# Pairing a minibinder with an acyl-CoA thioesterase

An exposed β-strand poses a chemical problem: its backbone can hydrogen-bond to water as well as to a binder. A partner must replace those bonds while accommodating the oily, polar and charged side chains nearby. Here the strand belongs to an acyl-CoA thioesterase from Paracoccaceae, and the partner is a 90-residue minibinder. All structures and binding effects below are inferred by computation, not observed.

Target: MTRKCRHGTKARKPPMTDSTRMELLRGVIHPWHHDHFGHMNVRHYAPFFDDACYHLWAALGIAYESMMAEHGVHCVTAQASTGFVKELVAGDLIVIDGAVTRVGGKSASFHLRMLHAETGALHATCDVVEVFFDPKTRKAAAMPDAVRAVLEARSITEDTP

Starting binder: GGLVYWTVNLDEDFLYKAEVFVRSDRPITLAEARAVSDRAVARIKKVFAENGPFESLADVERILAPVVREISEADRGDGIYVDVSFSEVQ

Predicted complex (target, then binder):
């Protein structure tokens, strides 16, 4: 869906938000996602949340692919914890949103929600830890200052489900 | 159905990961399931760090088997089941 501000002769002021919760992606649940019992197999949630993390970094103005070129580090997912709240079936439409919930010295944490696109019902959550990594030393690296600033500006302590 | 599913890289070289799945035969909250999985993951990471580095997946599985067994039994009396598996990062 194309989001378009309505304009007269004067631009509408930007949305005021203390929350940096961002819509990251939309998707469709397909029959090939099902397990034996006709519900989305647990192993198919991770690809959606992985894709959402790419979109989250992009929404912050920091593409995964440019992290090395601009900051001299890689950013990788060190862990992901998926909570299952309500089952999904083929034909369900989903939206994933996300927020920055912690900014550390070498890592950041995100809280992602998988919502039914039509009802807004919460179906799953994912808590992600992203770690900065120097590919030359193959060790965790300090978060670049510019990246930290962006993350801290967007960090929130909103309720989890 | 499952309640919590973790995928965790076990080392800074990103060679091995664990998958941890918490399920229950009784109603429990997501918060309860996460508390169980947090403890399991912390325990796995500690034992992995203390016994590394590893040269093969088979060695990871063999050396961590006792802690996986401990984890799988810790909450069973409370109707909570924890499954752990390891894999190489491709």
């Amino acid at each position: 869906m194309t989001r378009k501000c309505r304009h007269g002769t004067k631009a509408r002021k930007p949305p005021m938000t203390d929350s940096t919760r961002m819509e990251l992606l939309r998707g469709v649940i397909h029959p090939w996602h099902h397990d034996h019992f006709g519900h989305m197999n647990v192993r198919h949630y991770a690809p959606f949340f992985d894709d959402a993390c790419y979109h989250l970094w992009a929404a912050l103005g920091i593409a995964y692919e440019s992290m090395m070129a601009e900051h001299g580090v890689h950013c990788v997912t060190a862990q992901a914890s998926t909570g299952f709240v309500k089952e999904l079936v083929a034909g369900d439409l989903i939206v994933i949103d996300g927020a920055v919930t912690r900014v550390g010295g070498k890592s950041a944490s995100f809280h992602l929600r998988m919502l039914h696109a039509e009802t807004g019902a919460l179906h799953a959550t994912c808590d992600v830890v992203e770690v900065f990594f120097d590919p030359k030393t193959r060790k965790a690296a300090a978060m670049p200052d510019a990246v930290r600033a962006v993350l801290e500006a967007r960090s929130i302590t909103e309720d989890t489900p | 159905g499952g309640l919590v599913y973790w995928t965790v890289n076990l080392d800074e070289d990103f060679l091995y990961k664990a998958e941890v799945f918490v399920r229950s035969d009784r109603p429990i909250t997501l918060a309860e399931a996460r508390a169980v999985s947090d403890r399991a993951v912390a325990r796995i990471k500690k034992v992995f760090a203390e016994n590394g580095p590893f040269e093969s997946l088979a060695d990871v599985e063999r050396i961590l088997a006792p802690v996986v067994r401990e984890i799988s039994e810790a909450d069973r009396g409370d109707g909570i089941y924890v499954d752990v598996s390891f894999s190489e990062v491709q």

At the start, the binder's first strand pairs with the target's Ala78, Ala80, Thr82 and Phe84. Every change is made in the binder, on the current lead.

## Serine in place of Glu19

Glu19, on the second strand, has no steady target contact. Does serine make the association less stable?

No, predicted stability is about the same. Ser19 finds no steady partner either, which probably explains the indifference. Elsewhere, Phe14 gains contact with the target's Phe133, and Trp6 loses a hydrogen bond. The lead stays.

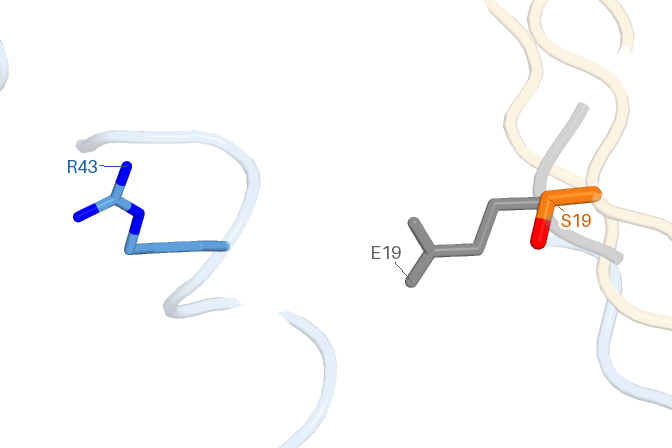
Serine in place of Glu19 near the target's Arg43, with the old side chain gray, the new one orange and target residues blue. Throughout, dashed lines are the polar contacts of just the one model drawn; only those that persist from model to model count as bonds in the text.

## Valine in place of Leu3

Leu3 makes a backbone hydrogen bond with the target's Phe84. Is valine favourable or unfavourable for binding?

Neither; the prediction is neutral. Val3 keeps the bond, which needs no particular side chain, and rests against Phe84 without evident benefit. Leucine remains.

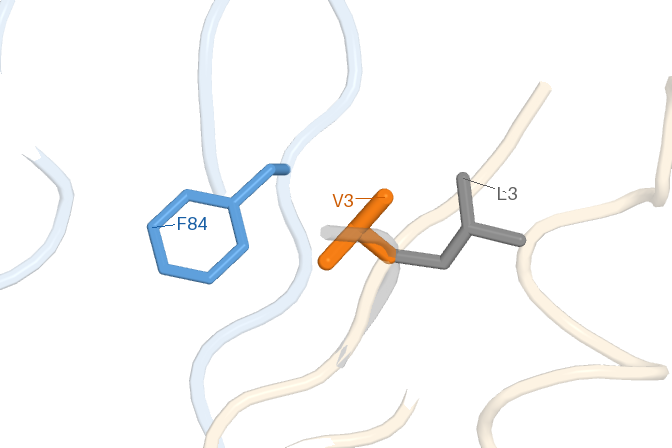
Valine in place of Leu3, with the target's Phe84.

## Glutamine in place of Glu19, threonine in place of Leu30

Glu19 lacks a steady partner, while Leu30, on the first helix, lies against the target's Gly83. Is it true that this design and the current lead bind about equally?

No, it is predicted to bind worse and is dropped. It cannot be placed reliably on the target. Losing leucine's nonpolar bulk may matter, but the two changes are not separated here.

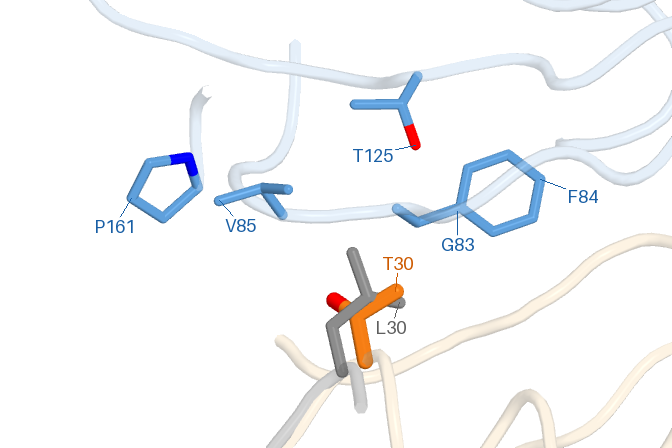
Threonine in place of Leu30, with the target's Gly83, Phe84, Val85, Thr125 and Pro161.

## Histidine in place of Trp6

Trp6, on the first strand, lies across the target's Gln79 and Ser81 and hydrogen-bonds to the serine. Is binding lost with histidine?

No, predicted binding improves greatly, and this becomes the current lead. His6 hydrogen-bonds to Gln79 and still touches Ser81, while the binder's Arg34 gains a bond to the Ser81 backbone. The smaller ring plausibly suits this polar patch and leaves room for the arginine.

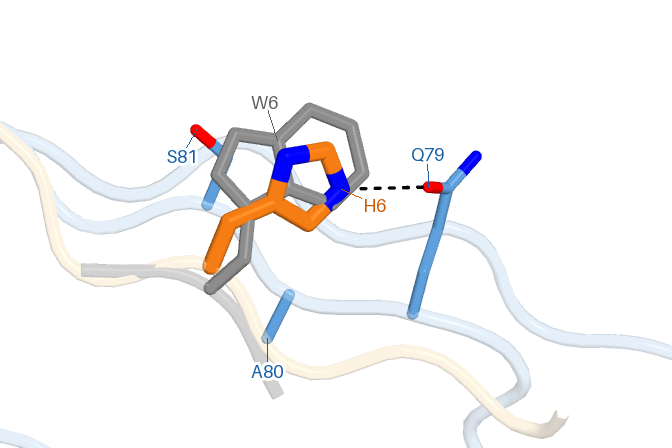
Histidine in place of Trp6, with the target's Gln79, Ala80 and Ser81.

## Alanine in place of Val4, leucine in place of Phe21, phenylalanine in place of Leu30

Val4 grazes target residues Ser81 to Phe84, Phe21 grazes Phe84, and Leu30 meets Gly83. How would these changes affect engagement?

They weaken predicted engagement sharply and are discarded. No dependable bound arrangement emerges, so contacts offer no explanation. Resizing three hydrophobic side chains might disturb the binder's own packing.

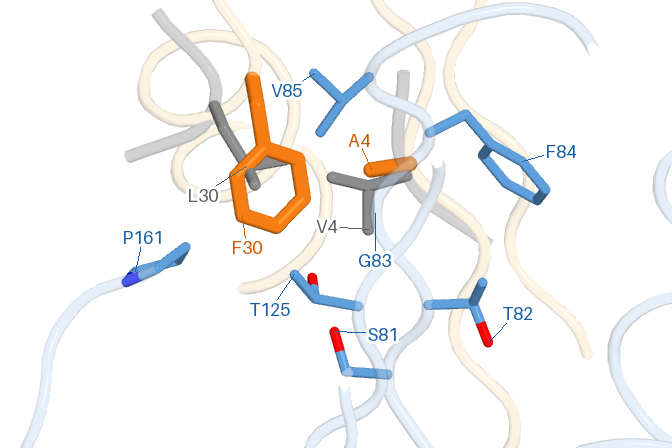
Phenylalanine in place of Leu30 and alanine in place of Val4, with the target's Ser81 to Val85, Thr125 and Pro161.

## Threonine in place of Leu30

Leu30 sits against the target's Gly83. Does threonine alone make the association less stable?

Yes, the modelled association is less stable, so leucine stays. Thr30 still touches Gly83, but a short polar side chain probably covers this flat spot less well.

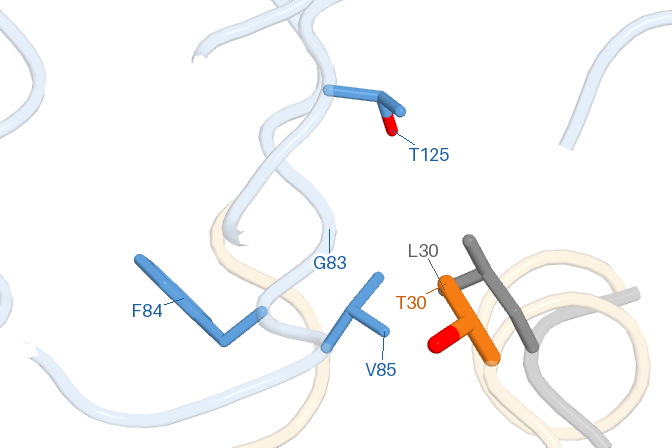
Threonine in place of Leu30, with the target's Gly83, Phe84, Val85 and Thr125.

## Proline in place of Leu3, glutamate in place of His6

Leu3 pairs with the target's Phe84; His6 bonds to Gln79 and touches Ser81. Are these changes favourable or unfavourable?

They are strongly unfavourable for predicted binding and are rejected. Both new residues keep those contacts, and Pro3 and Gly2 add others with Phe84. However, Arg34 loses its hydrogen bonds to the target's Thr125 and Ser81 backbone. Glutamate may distract the arginine, or proline may strain the strand.

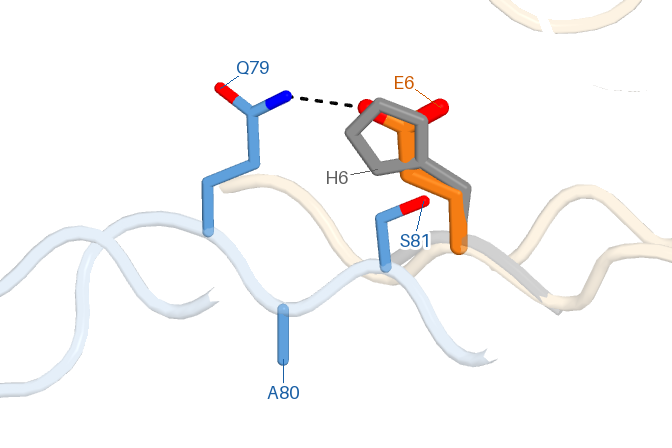
Glutamate in place of His6, with the target's Gln79, Ala80 and Ser81.

## Leucine in place of both Tyr5 and Asn9

Tyr5 pairs with the target's Thr82 and leans on Phe84, while Asn9 pairs with Ala78. This design and the current lead bind about equally: true or false?

False; it is predicted to bind better and takes the lead. Leu5 preserves tyrosine's contacts, and Leu9 adds packing against Ala78. Nonpolar cover beside the backbone bonds may help, though neither change can be credited alone.

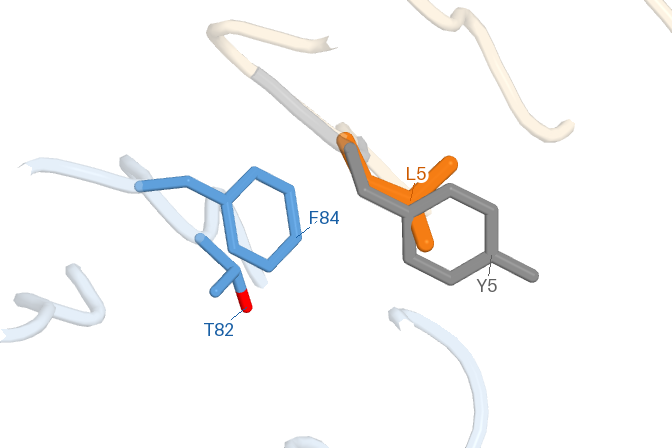
Leucine in place of Tyr5, with the target's Thr82 and Phe84.

## Aspartate in place of Glu12, lysine in place of Arg34

Glu12, in a loop, brushes the target's Arg138, Lys139 and Ala140. Arg34 hydrogen-bonds to Ser81 and Thr125 and forms a salt bridge with Asp127. Is binding lost?

No, predicted binding is preserved, and the lead stands. Asp12 remains peripheral. Lys34 gives up Thr125 but keeps Ser81 and the salt bridge, suggesting that positive charge does much of the work.

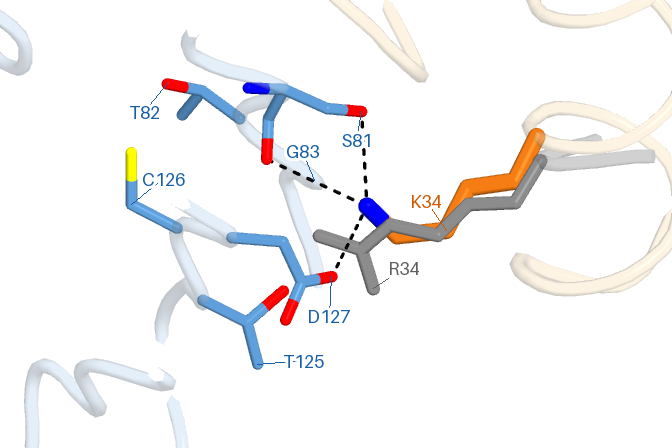
Lysine in place of Arg34, with the target's Ser81 to Gly83 and Thr125 to Asp127.

## Isoleucine in place of Val4

Val4 only skims target residues Ser81 to Phe84. How would isoleucine alter engagement?

Computed engagement is essentially unchanged. Ile4 skims the same residues, its extra carbon apparently finding little to do. Valine is kept.

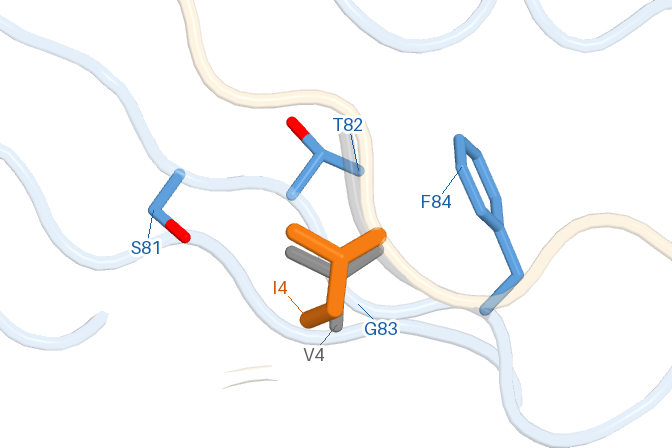
Isoleucine in place of Val4, with the target's Ser81 to Phe84.

## Valine in place of Leu9

Leu9 pairs with and rests on the target's Ala78. Does valine destabilize the association?

No, expected stability is about the same, and the lead holds. Val9 keeps both contacts, and Phe14 gains contact with the target's Ala78 and Val131. Either aliphatic side chain seems sufficient.

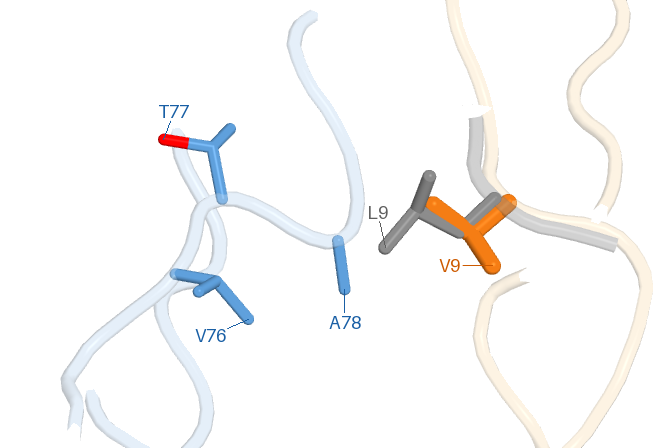
Valine in place of Leu9, with the target's Val76, Thr77 and Ala78.

## Valine in place of Leu5, tyrosine in place of Val8, glutamate in place of Asp13

Leu5 pairs with the target's Thr82 and touches Phe84, Val8 contacts Gln79, and Asp13 forms a salt bridge with Lys139. Is this combination favourable or unfavourable?

It is very unfavourable for predicted binding and is set aside. All those contacts disappear. Val5 meets the target's Ser81 instead, Tyr8 and Glu13 make only glancing contact, and Arg34 loses its bond to the Ser81 backbone. The strand pairing seems disrupted, with no single culprit identifiable.

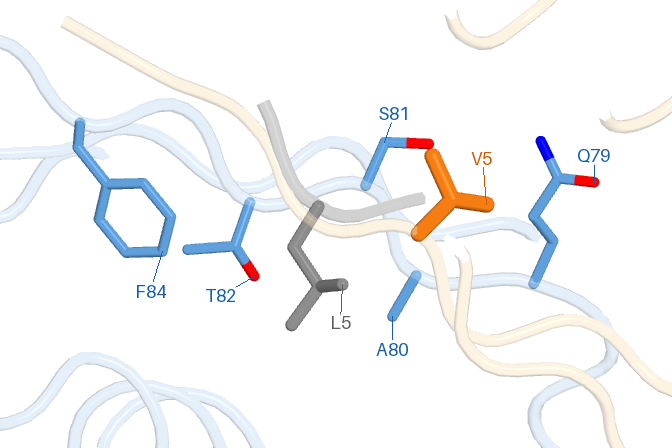
Valine in place of Leu5, with the target's Gln79 to Thr82 and Phe84.

## Aspartate in place of His6, isoleucine in place of Val8

His6 bonds to the target's Gln79 and touches Ser81; Val8 also touches Gln79. Would this design bind about as well as the current lead?

No, predicted binding is worse, so the lead stays. Ile8 keeps valine's contact, but Asp6 bonds to Ser81 instead of Gln79, and Arg34 loses its hydrogen bonds to Ser81 and Thr125. Both designs with an acid at position 6 disturb Arg34, which is suggestive, although each carries a second change.

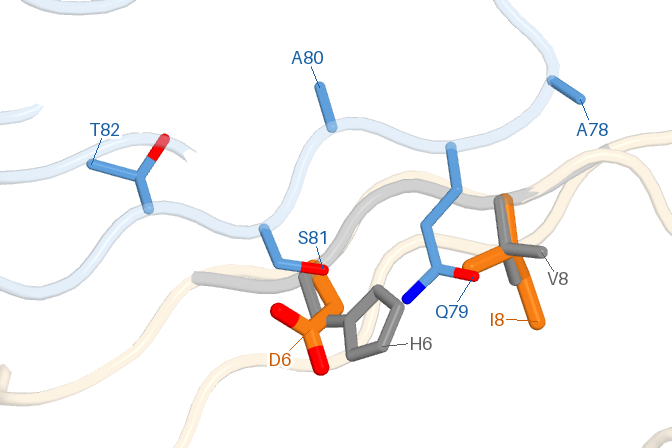
Aspartate in place of His6 and isoleucine in place of Val8, with the target's Ala78 to Thr82.

## Isoleucine in place of Val4, arginine in place of Val8, aspartate in place of Glu12

Val4 grazes the target strand, Val8 rests on the target's Gln79, and Glu12 brushes Arg138 to Ala140. Is binding lost?

No, predicted binding improves, giving a new lead. Arg8 forms a salt bridge with the target's Asp50, and the strand pairing slips by one residue: Ile4 now pairs with Phe84, His6 with Thr82 and Arg8 with Ala80. Leu3 and Leu5 lose their backbone bonds, but Leu3 settles against the target's Val42 and Phe84. Asp12 stays marginal. Since Ile4 and Asp12 appeared in neutral designs, arginine is the likeliest driver, though it is never tested alone.

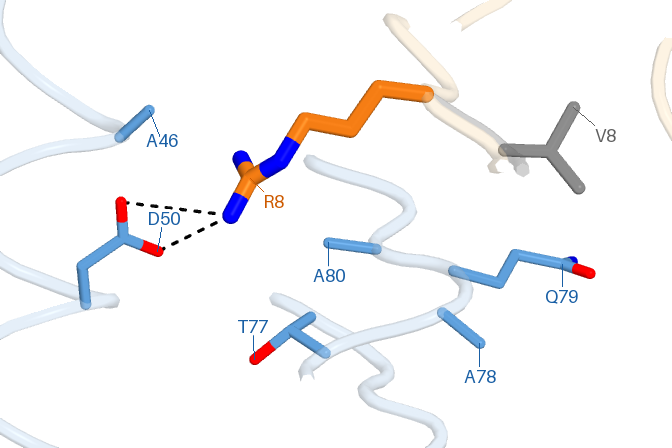
Arginine in place of Val8, with the target's Ala46, Asp50 and Thr77 to Ala80.

## Phenylalanine in place of Leu15

Leu15, in the loop, lies against the target's Arg138. How would phenylalanine affect engagement?

It leaves predicted engagement about the same. Phe15 touches the same arginine, and its ring apparently adds little. Leucine stays.

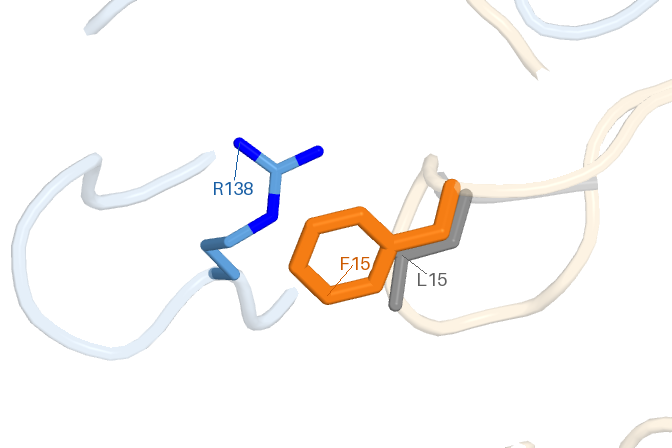
Phenylalanine in place of Leu15, with the target's Arg138.

## What this target wants

The best design carries Ile4, Leu5, His6, Arg8, Leu9 and Asp12. It is predicted to bind far better than the start, with a confidently modelled interface.

Final binder: GGLILHTRLLDDDFLYKAEVFVRSDRPITLAEARAVSDRAVARIKKVFAENGPFESLADVERILAPVVREISEADRGDGIYVDVSFSEVQ

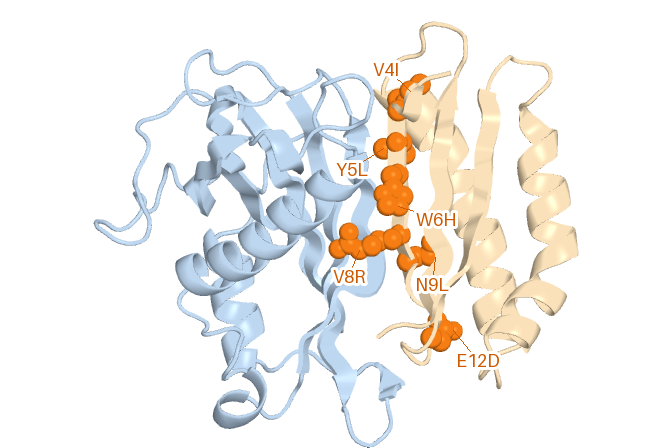
The final complex, target pale blue and binder pale orange, with side chains that differ from the start as orange spheres.

The predictions favor a strand whose positions 4, 6, 8 and 10 pair with the target's Phe84, Thr82, Ala80 and Ala78. They favor positive charges at binder positions 8 and 34, facing the target's Asp50 and Asp127, and an acid at 13 for Lys139. Nonpolar Leu3, Phe14 and Leu30 cover the target's Val42 and Phe84, the patch around Phe133, and Gly83, respectively.

Histidine is favored over tryptophan at position 6, although that gain precedes the shift in pairing, after which it rests on the target's Phe84. The predictions argue against threonine at 30 and, less certainly, against acids at 6, proline at 3 or resizing several hydrophobic residues at once.